# Editing a minibinder against the ribosomal silencing factor RsfS

RsfS is a bacterial protein that keeps the two ribosomal subunits from joining. The target here came from Bacillota, and the binding site was a largely hydrophobic stretch of beta sheet, bordered by loops and helices, with charged residues at its edges.

Target sequence: MTEQLSIIIKSADDKKAFDIKVLRITKLSSIADYFVILSGNSQRQVMSISDDIEEKMHNKGYELKHKEGYSTGKWILLDYGDIIVHVFHKEDRDFYNLERLWADAEDIDIESFI

The binder was an 88-residue helical protein whose second helix lay across that site.

Starting design: SNPKIAEMQRKQDELLDLAERLVRRGELDPEDREGIVGDLIEAWLINARLPLSEDPERIAEIEAEADEIMAKLDEDIDELRELARRAQ

Here is the predicted structure of the unmutated complex.
Amino acid sequence: MTEQLSIIIKSADDKKAFDIKVLRITKLSSIADYFVILSGNSQRQVMSISDDIEEKMHNKGYELKHKEGYSTGKWILLDYGDIIVHVFHKEDRDFYNLERLWADAEDIDIESFI
Amino acid sequence: SNPKIAEMQRKQDELLDLAERLVRRGELDPEDREGIVGDLIEAWLINARLPLSEDPERIAEIEAEADEIMAKLDEDIDELRELARRAQ
């Protein structure tokens, strides 16, 4: 788990993603252990962040189970099973009221992964 | 657009509103709140996937999951309505 988060966060940081948030949801749902939420300034950057994460995860043997939204470049969802990565265009970052929904989730300090 | 998205959003909104009211009153146990938030997270993910997916077979799978989670949301709503009624 720590290796996967580290790869994702480092890749996102290398690609200049911003508003990086890691939410631990293990105690709330069995659907995943973590949501990783990232933002990009443009559709091209959102796609570039997604591509880099996928490449680096693949190189370490972590298989992507599902990828949704890639063609839009507005919200790309990368499902790695225990970790679900959301790559948003900055204009779409506030889709749904995240603060209401995620108030009970543990917000993980990402500095421990850089 | 998929009609399940709007229906699920309505149920999520009602459940959140009920849960927040009961939490403010001190009438919802932490363990019950965590279960409700878990169902809301699952519903949120399903609603994200529906409009993002383009493969008909994948959409059908997600729609089946939507039906399952909507039933859970209905049960949660019924439970919180009953709790709110008794707490009065």
């Amino acid at each position: 788990m720590t290796e996967q988060l580290s790869i994702i966060i480092k890749s996102a940081d290398d690609k200049k993603a911003f508003d990086i948030k890691v939410l631990r949801i293990t105690k709330l749902s069995s659907i995943a252990d973590y949501f990783v939420i990232l933002s990009g300034n443009s559709q091209r950057q959102v796609m570039s962040i997604s591509d880099d994460i996928e490449e680096k995860m693949h190189n370490k043997g972590y298989e992507l189970k599902h990828k949704e939204g890639y063609s839009t470049g507005k919200w790309i969802l990368l499902d790695y099973g225990d970790i679900i990565v959301h790559v948003f265009h900055k204009e779409d970052r506030d889709f749904y009221n995240l603060e209401r929904l995620w108030a009970d989730a543990e917000d993980i300090d990402i500095e421990s992964f850089i | 657009s998929n009609p399940k998205i709007a229906e699920m959003q309505r149920k999520q909104d009602e459940l959140l509103d009920l849960a927040e009211r009961l939490v403010r009153r001190g009438e919802l146990d932490p363990e019950d709140r965590e279960g409700i938030v878990g169902d809301l997270i699952e519903a949120w993910l399903i609603n994200a996937r529906l409009p993002l997916s383009e493969d008909p077979e994948r959409i059908a799978e997600i729609e089946a999951e939507a039906d399952e989670i909507m039933a859970k949301l209905d049960e949660d709503i019924d439970e919180l309505r009953e709790l709110a009624r008794r707490a009065q």

A script chose the edits, making each candidate from the best design so far. All structures were generated by a model, and their effects on binding were computed rather than measured. Edited residues always belong to the binder.

## Ile41 to Leu

Ile41, on the second helix, sat against the target's Ile25, Leu28, Phe35, Leu101 and Trp102. The predicted change in binding for Ile41 to Leu was essentially none, and the edit was dropped.

Leucine kept only the target's Ile25 and Leu101 as partners, suggesting that this greasy patch tolerated some variation in shape.

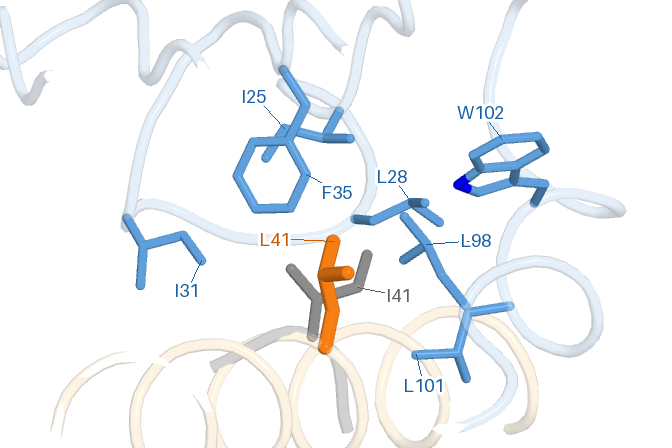
Ile41 to Leu, with the old side chain gray, the new one orange and target residues, including Ile25, Phe35 and Leu101, blue. Here and below, any dashes link polar atoms that lie close in one sampled model; a bond that most other predictions lack is treated as absent in the text.

## Glu42 to Met, Trp44 to Arg, Arg58 to Asn

Glu42 touched the target's Ile31, and Arg58 its His66 and Glu68. Trp44 nestled among target residues including Phe35, Trp75, His86 and Tyr96. With all three edits present, the binder's hold was expected to loosen, so they were discarded.

The model could not place this candidate reliably. Burying arginine's charge in an aromatic pocket was a plausible cause, though the other edits may have contributed.

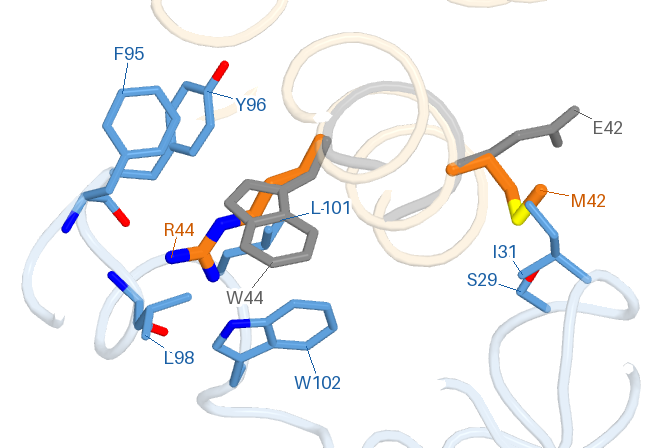
Trp44 to Arg and Glu42 to Met, overlaid on the earlier design's pose, near target Ile31, Tyr96 and Leu101.

## Gln9 to Glu

Gln9, on the first helix, rested on the target's Tyr96. The short version for Gln9 to Glu: likely no change in binding. The starting design stayed.

Glutamate made no lasting target contact, so the original one probably mattered little.

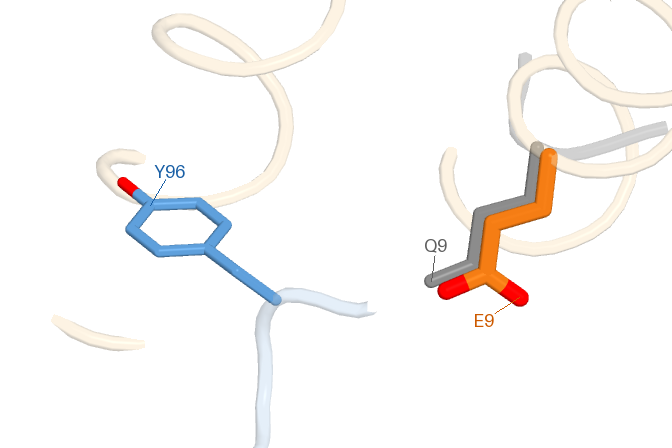
Gln9 to Glu beside target Tyr96.

## Arg58 to Trp

From the third helix, Arg58 leaned on the target's His66 and formed a salt bridge with its Glu68. In this model, Arg58 to Trp appeared to improve binding, and it became the best design so far.

Tryptophan stayed against target His66 and hydrogen-bonded to Glu68, while the binder's Arg49 settled against target Asp79. The broad, rigid ring may have suited this surface while still offering the acid a hydrogen-bond donor.

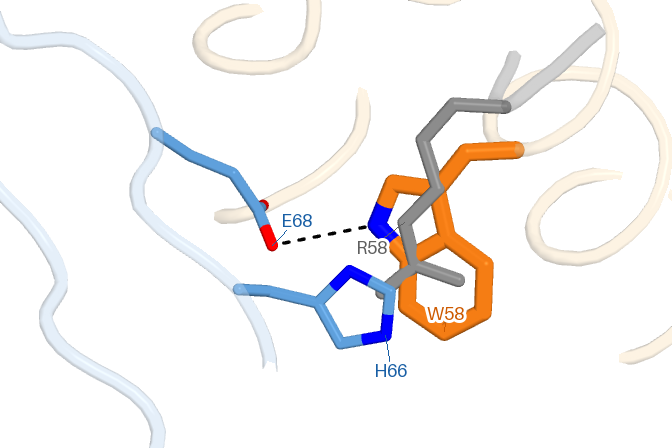
Arg58 to Trp with target His66 and Glu68.

## Glu34 to Ala, Arg49 to His

On the second helix, Glu34 touched the target's Leu28, and Arg49 formed salt bridges with its Glu68 and Asp79. The predicted consequence of these edits was weakened binding, and neither was kept.

Alanine only grazed the target, histidine formed neither bridge, and the binder's Trp44 lost some of its pocket contacts. Shorter and mostly uncharged, histidine was probably a poor partner for the two acids.

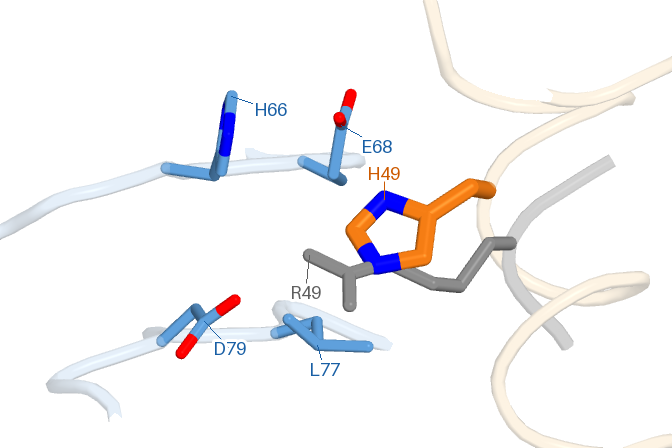
Arg49 to His near target Glu68, Leu77 and Asp79.

## Gln9 to Asp, Glu65 to Arg

In the best design so far, neither Gln9 nor the third helix's Glu65 consistently touched the target. The computed change in binding for this pair was an increase, and both edits were carried forward.

Neither new side chain engaged the target either, so the contacts did not explain the gain.

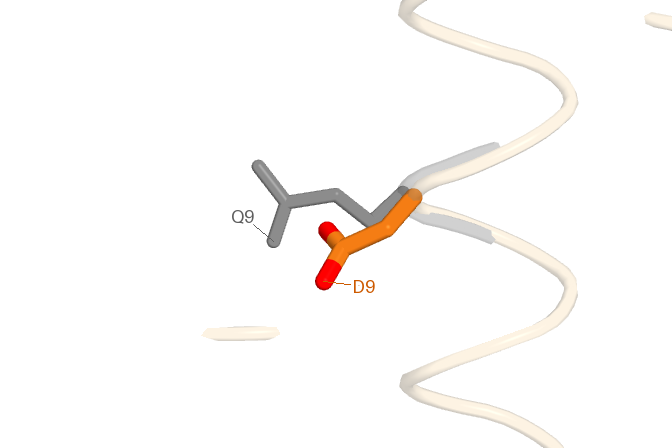
Gln9 to Asp, with no target residue near enough to draw.

## Val37 to Ile

Val37, on the second helix, lay against the target's Leu101. With isoleucine in its place, the binder's grip was predicted to stay about the same, and valine remained.

Isoleucine merely brushed the target's Leu28, Leu101 and Asp104. Despite added packing by the binder's Ile41 and Trp44, the extra bulk apparently offered little.

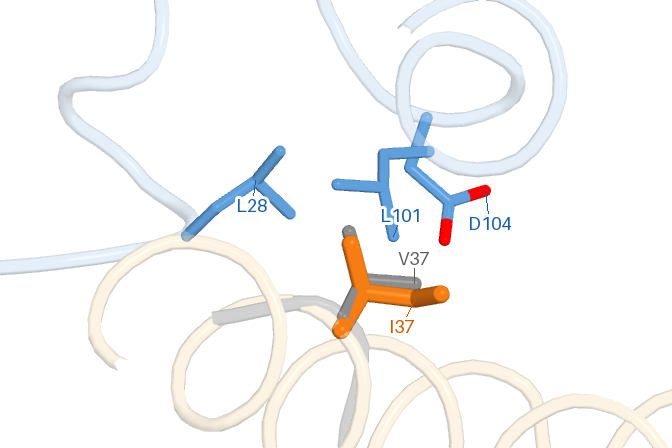
Val37 to Ile among target Leu28, Leu101 and Asp104.

## Leu16 to Asn, Pro51 to Met, Asp78 to Ala

Leu16, on the first helix, touched the target's Arg100. Pro51 on the second and Asp78 on the third had no regular target partner. In short, these edits likely meant better binding, and the candidate became the best design so far.

Met51 reached the target's Phe95 and Tyr96, and the binder's Trp44 gained a hydrogen bond to that tyrosine's backbone. Asn16 only skimmed target Arg100, and Ala78 stayed clear. A closer fit to the aromatic loop may explain the gain, but no edit was tested alone.

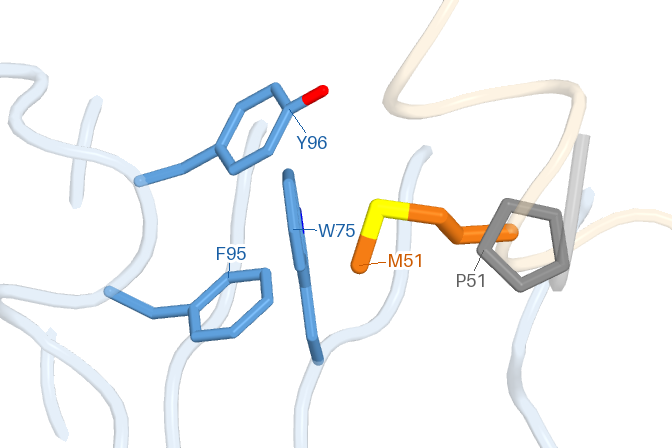
Pro51 to Met beside target Trp75, Phe95 and Tyr96.

## Glu34 to Lys, Arg49 to Ile

Glu34 still touched the target's Leu28, and Arg49 still paired with its Glu68 and Asp79. In this model, the edits appeared to leave the binder far worse at binding, and both were dropped.

Lysine kept its target contact, but isoleucine only grazed target Leu77. The salt bridges vanished, as did a backbone hydrogen bond between binder Leu52 and target Gly69. Leaving the acids without their positive partner was probably costly.

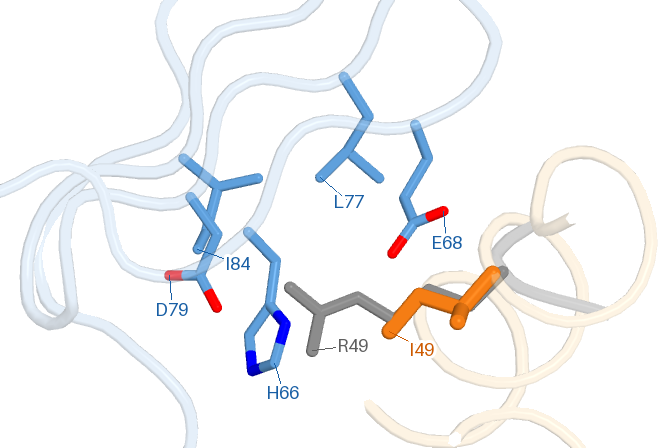
Arg49 to Ile with target Glu68, Leu77 and Asp79.

## Ala48 to Leu, Arg49 to Leu, Leu52 to Tyr

Near the end of the second helix, Ala48 and Leu52 met the target's Trp75, Leu52 also bonded to its Gly69 backbone, and Arg49 bridged its two acids. The modelled consequence was greatly weakened binding, so the edits were set aside.

Both new leucines found contacts, and Tyr52 hydrogen-bonded to target Asp92, but the salt bridges and backbone bond were gone. The binder's Trp44 also lost touch with target Trp75, perhaps crowded by the added bulk.

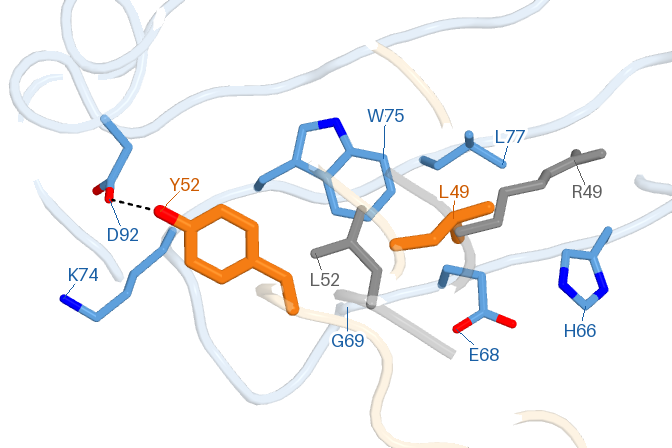
Leu52 to Tyr and Arg49 to Leu near target Glu68, Gly69, Trp75 and Asp92.

## Glu7 to Arg, Asp9 to Glu, Asn16 to Tyr, Trp58 to Arg

Glu7 had no stable target contact, while Asp9 and Asn16 just reached the target's Tyr96 and Arg100, respectively. Trp58 covered its His66 and Glu68. The predicted change in binding was a decrease, and the candidate was rejected.

Tyr16 rested on target Arg100, while Arg7 and Glu9 found no partner. Arg58 regained its bridge to target Glu68 as the binder's Arg49 lost its own, hinting that the arginines competed.

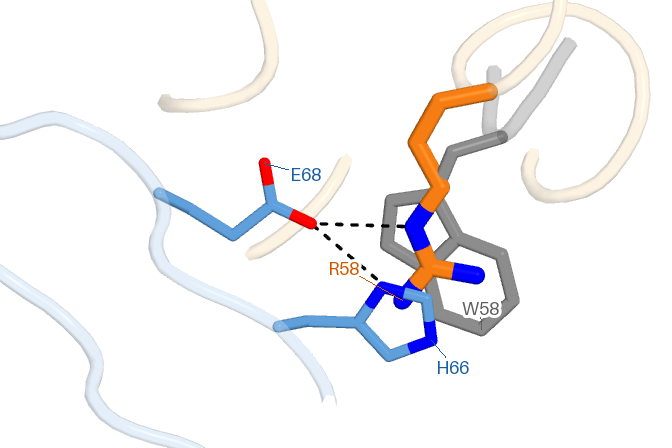
Trp58 to Arg beside target His66 and Glu68.

## Asp9 to Glu, Asn16 to Tyr, Ile41 to Leu, Met51 to Arg

Asp9 and Asn16 made the same glancing contacts, Ile41 occupied the patch around target Ile25, and Met51 lay on target Phe95 and Tyr96. With these edits present, the hold was predicted to tighten, and all four were kept.

Tyr16 lay against target Arg100, Leu41 stayed in its patch, Arg51 touched target Tyr96, and Glu9 remained free. Aromatic rings pair well with arginine, which may have helped. The first two edits also appeared in the previous candidate, so the accompanying changes evidently mattered.

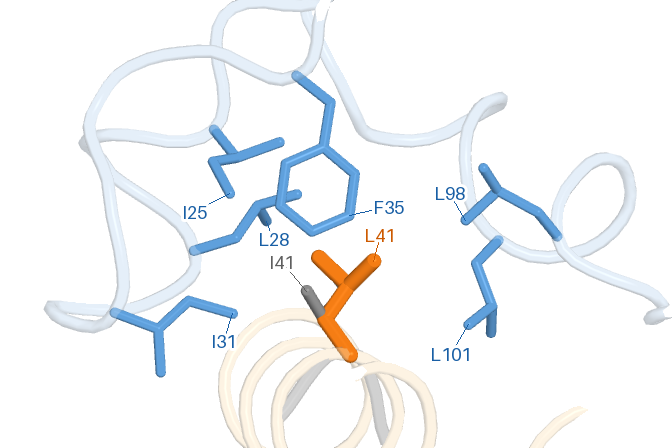
Ile41 to Leu among target Ile25, Leu28, Phe35 and Leu101.

## Asp13 to Asn, Tyr16 to Glu, Glu42 to Asp

On the first helix, Asp13 formed a salt bridge with the target's Arg100, which Tyr16 also touched. Glu42 met target Ile31. The short version: likely worse binding, and none of the edits was retained.

Asn13 lost the bridge and Glu16 took it over, while Asp42 hydrogen-bonded to target Ser29 and Ser30. These polar contacts, which compete with water, may not have repaid the loss of tyrosine's packing.

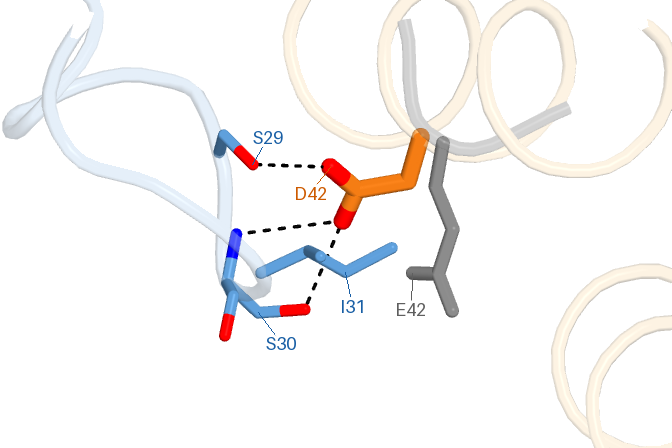
Glu42 to Asp beside target Ser29, Ser30 and Ile31.

## Arg33 to Lys, Glu42 to Lys, Arg49 to Lys, Trp58 to Phe

Arg33, on the second helix, paired with the target's Asp104, and Glu42 touched its Ile31. Arg49 and Trp58 both bonded to its Glu68. In this model, binding appeared far worse after these edits, which were discarded.

Lys33 kept its bridge, Lys42 lost contact, and Lys49 bridged only to target Asp79. Phe58 had no side-chain donor, so target Glu68 lost both partners' bonds. A new one from binder Ser53 apparently did not compensate.

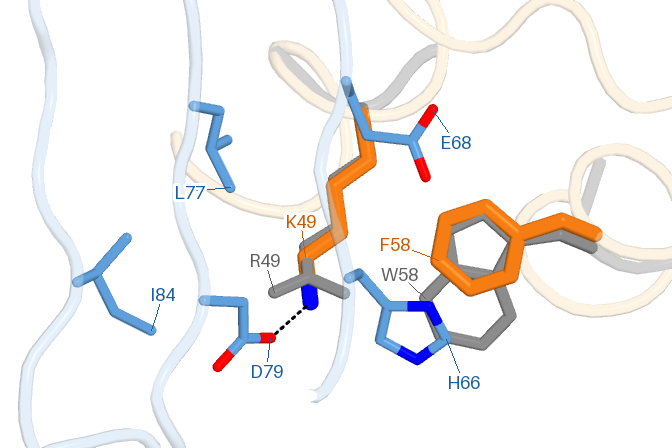
Arg49 to Lys and Trp58 to Phe with target His66, Glu68 and Asp79.

## Glu34 to Ala, Leu41 to Ile, Arg51 to Lys, Leu52 to Met

Glu34 and Leu41 both touched the target's Leu28, Arg51 met its Tyr96, and Leu52 bonded to its Gly69 backbone. The predicted consequence was much weaker binding, and the candidate was dropped.

Ala34 made little contact, Ile41 added target Phe35, and Lys51 switched to target Asp94. Met52 packed like leucine but lacked the backbone bond, and binder Trp44 lost its bond to target Tyr96. Those losses may have outweighed the new contacts.

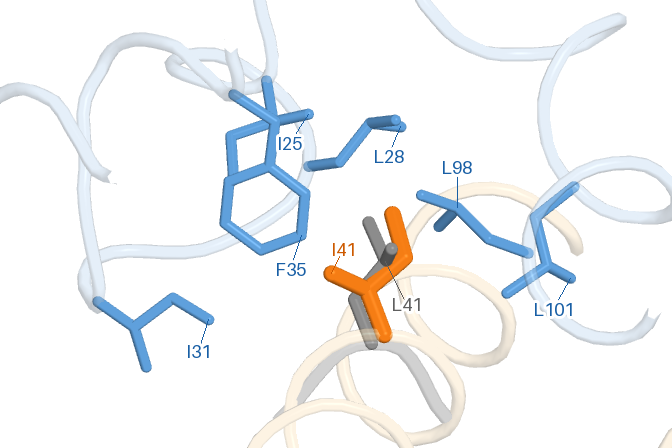
Leu41 to Ile near target Ile25, Leu28, Phe35 and Leu101.

## Asp13 to Arg, Tyr16 to Val, Arg49 to Met

Asp13 and Tyr16 held the target's Arg100, while Arg49 held its Glu68 and Asp79. The computed change in binding was a large decrease, so the edits were not kept.

Arg13 and Val16 lost contact, Met49 touched only target Leu77, and binder Leu52 lost its backbone bond. Removing charge pairs at both ends of the site was the likely reason.

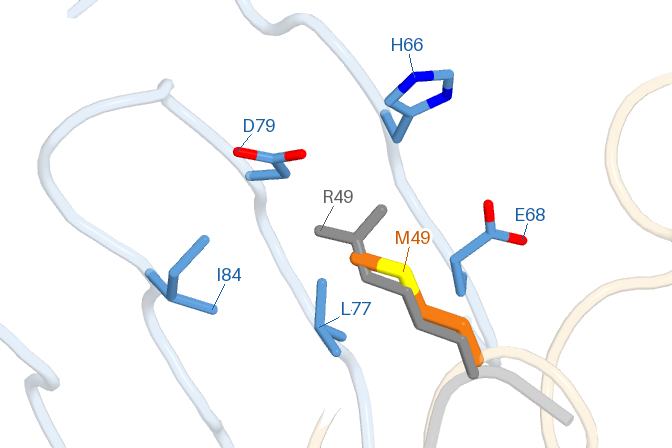
Arg49 to Met beside target Glu68, Leu77 and Asp79.

## The final design

The overall best carried Gln9 to Glu, Leu16 to Tyr, Ile41 to Leu, Pro51 to Arg, Arg58 to Trp, Glu65 to Arg and Asp78 to Ala. It was predicted to bind far better than the start, with a confidently modelled interface.

Final sequence: SNPKIAEMERKQDELYDLAERLVRRGELDPEDREGIVGDLLEAWLINARLRLSEDPEWIAEIEARADEIMAKLDEDIAELRELARRAQ

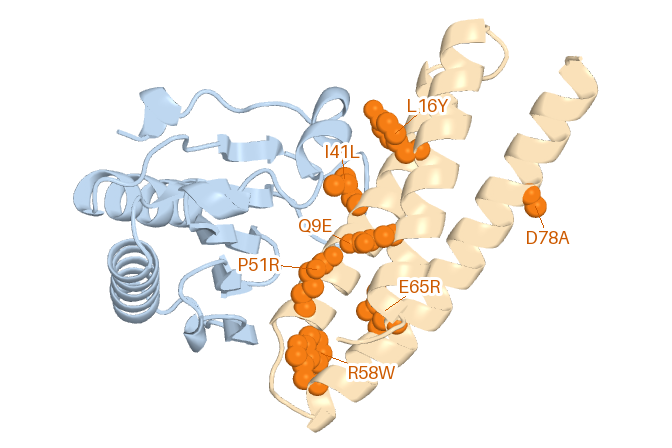
The final complex, with the target pale blue, the binder pale orange and side chains that differ from the start as orange spheres.

## What RsfS wants from a binder

The predictions favored a hydrophobic face on the binder's second helix: Trp44 in the aromatic pocket, leucine or isoleucine at 41, Leu40 and Leu45 alongside, and a small Ala48 against target Trp75.

Around that core, they favored binder Arg49 between target Glu68 and Asp79, binder Leu52 with its backbone bond to target Gly69, and binder Trp58 over target His66, the only gain traced to a single edit. The target's Arg100 seemed best served by an acid at binder position 13 and an aromatic ring at 16.

The clearest thing to avoid was replacing binder Arg49: every candidate that did so, even with lysine, was predicted to bind worse. Candidates that changed binder Asp13, Glu34, Glu42, Trp44 or Leu52 also lost ground. All these edits came in groups, so individual blame remained uncertain, but the predictions generally favored keeping the central salt bridges and backbone bonds over trading them for new contacts.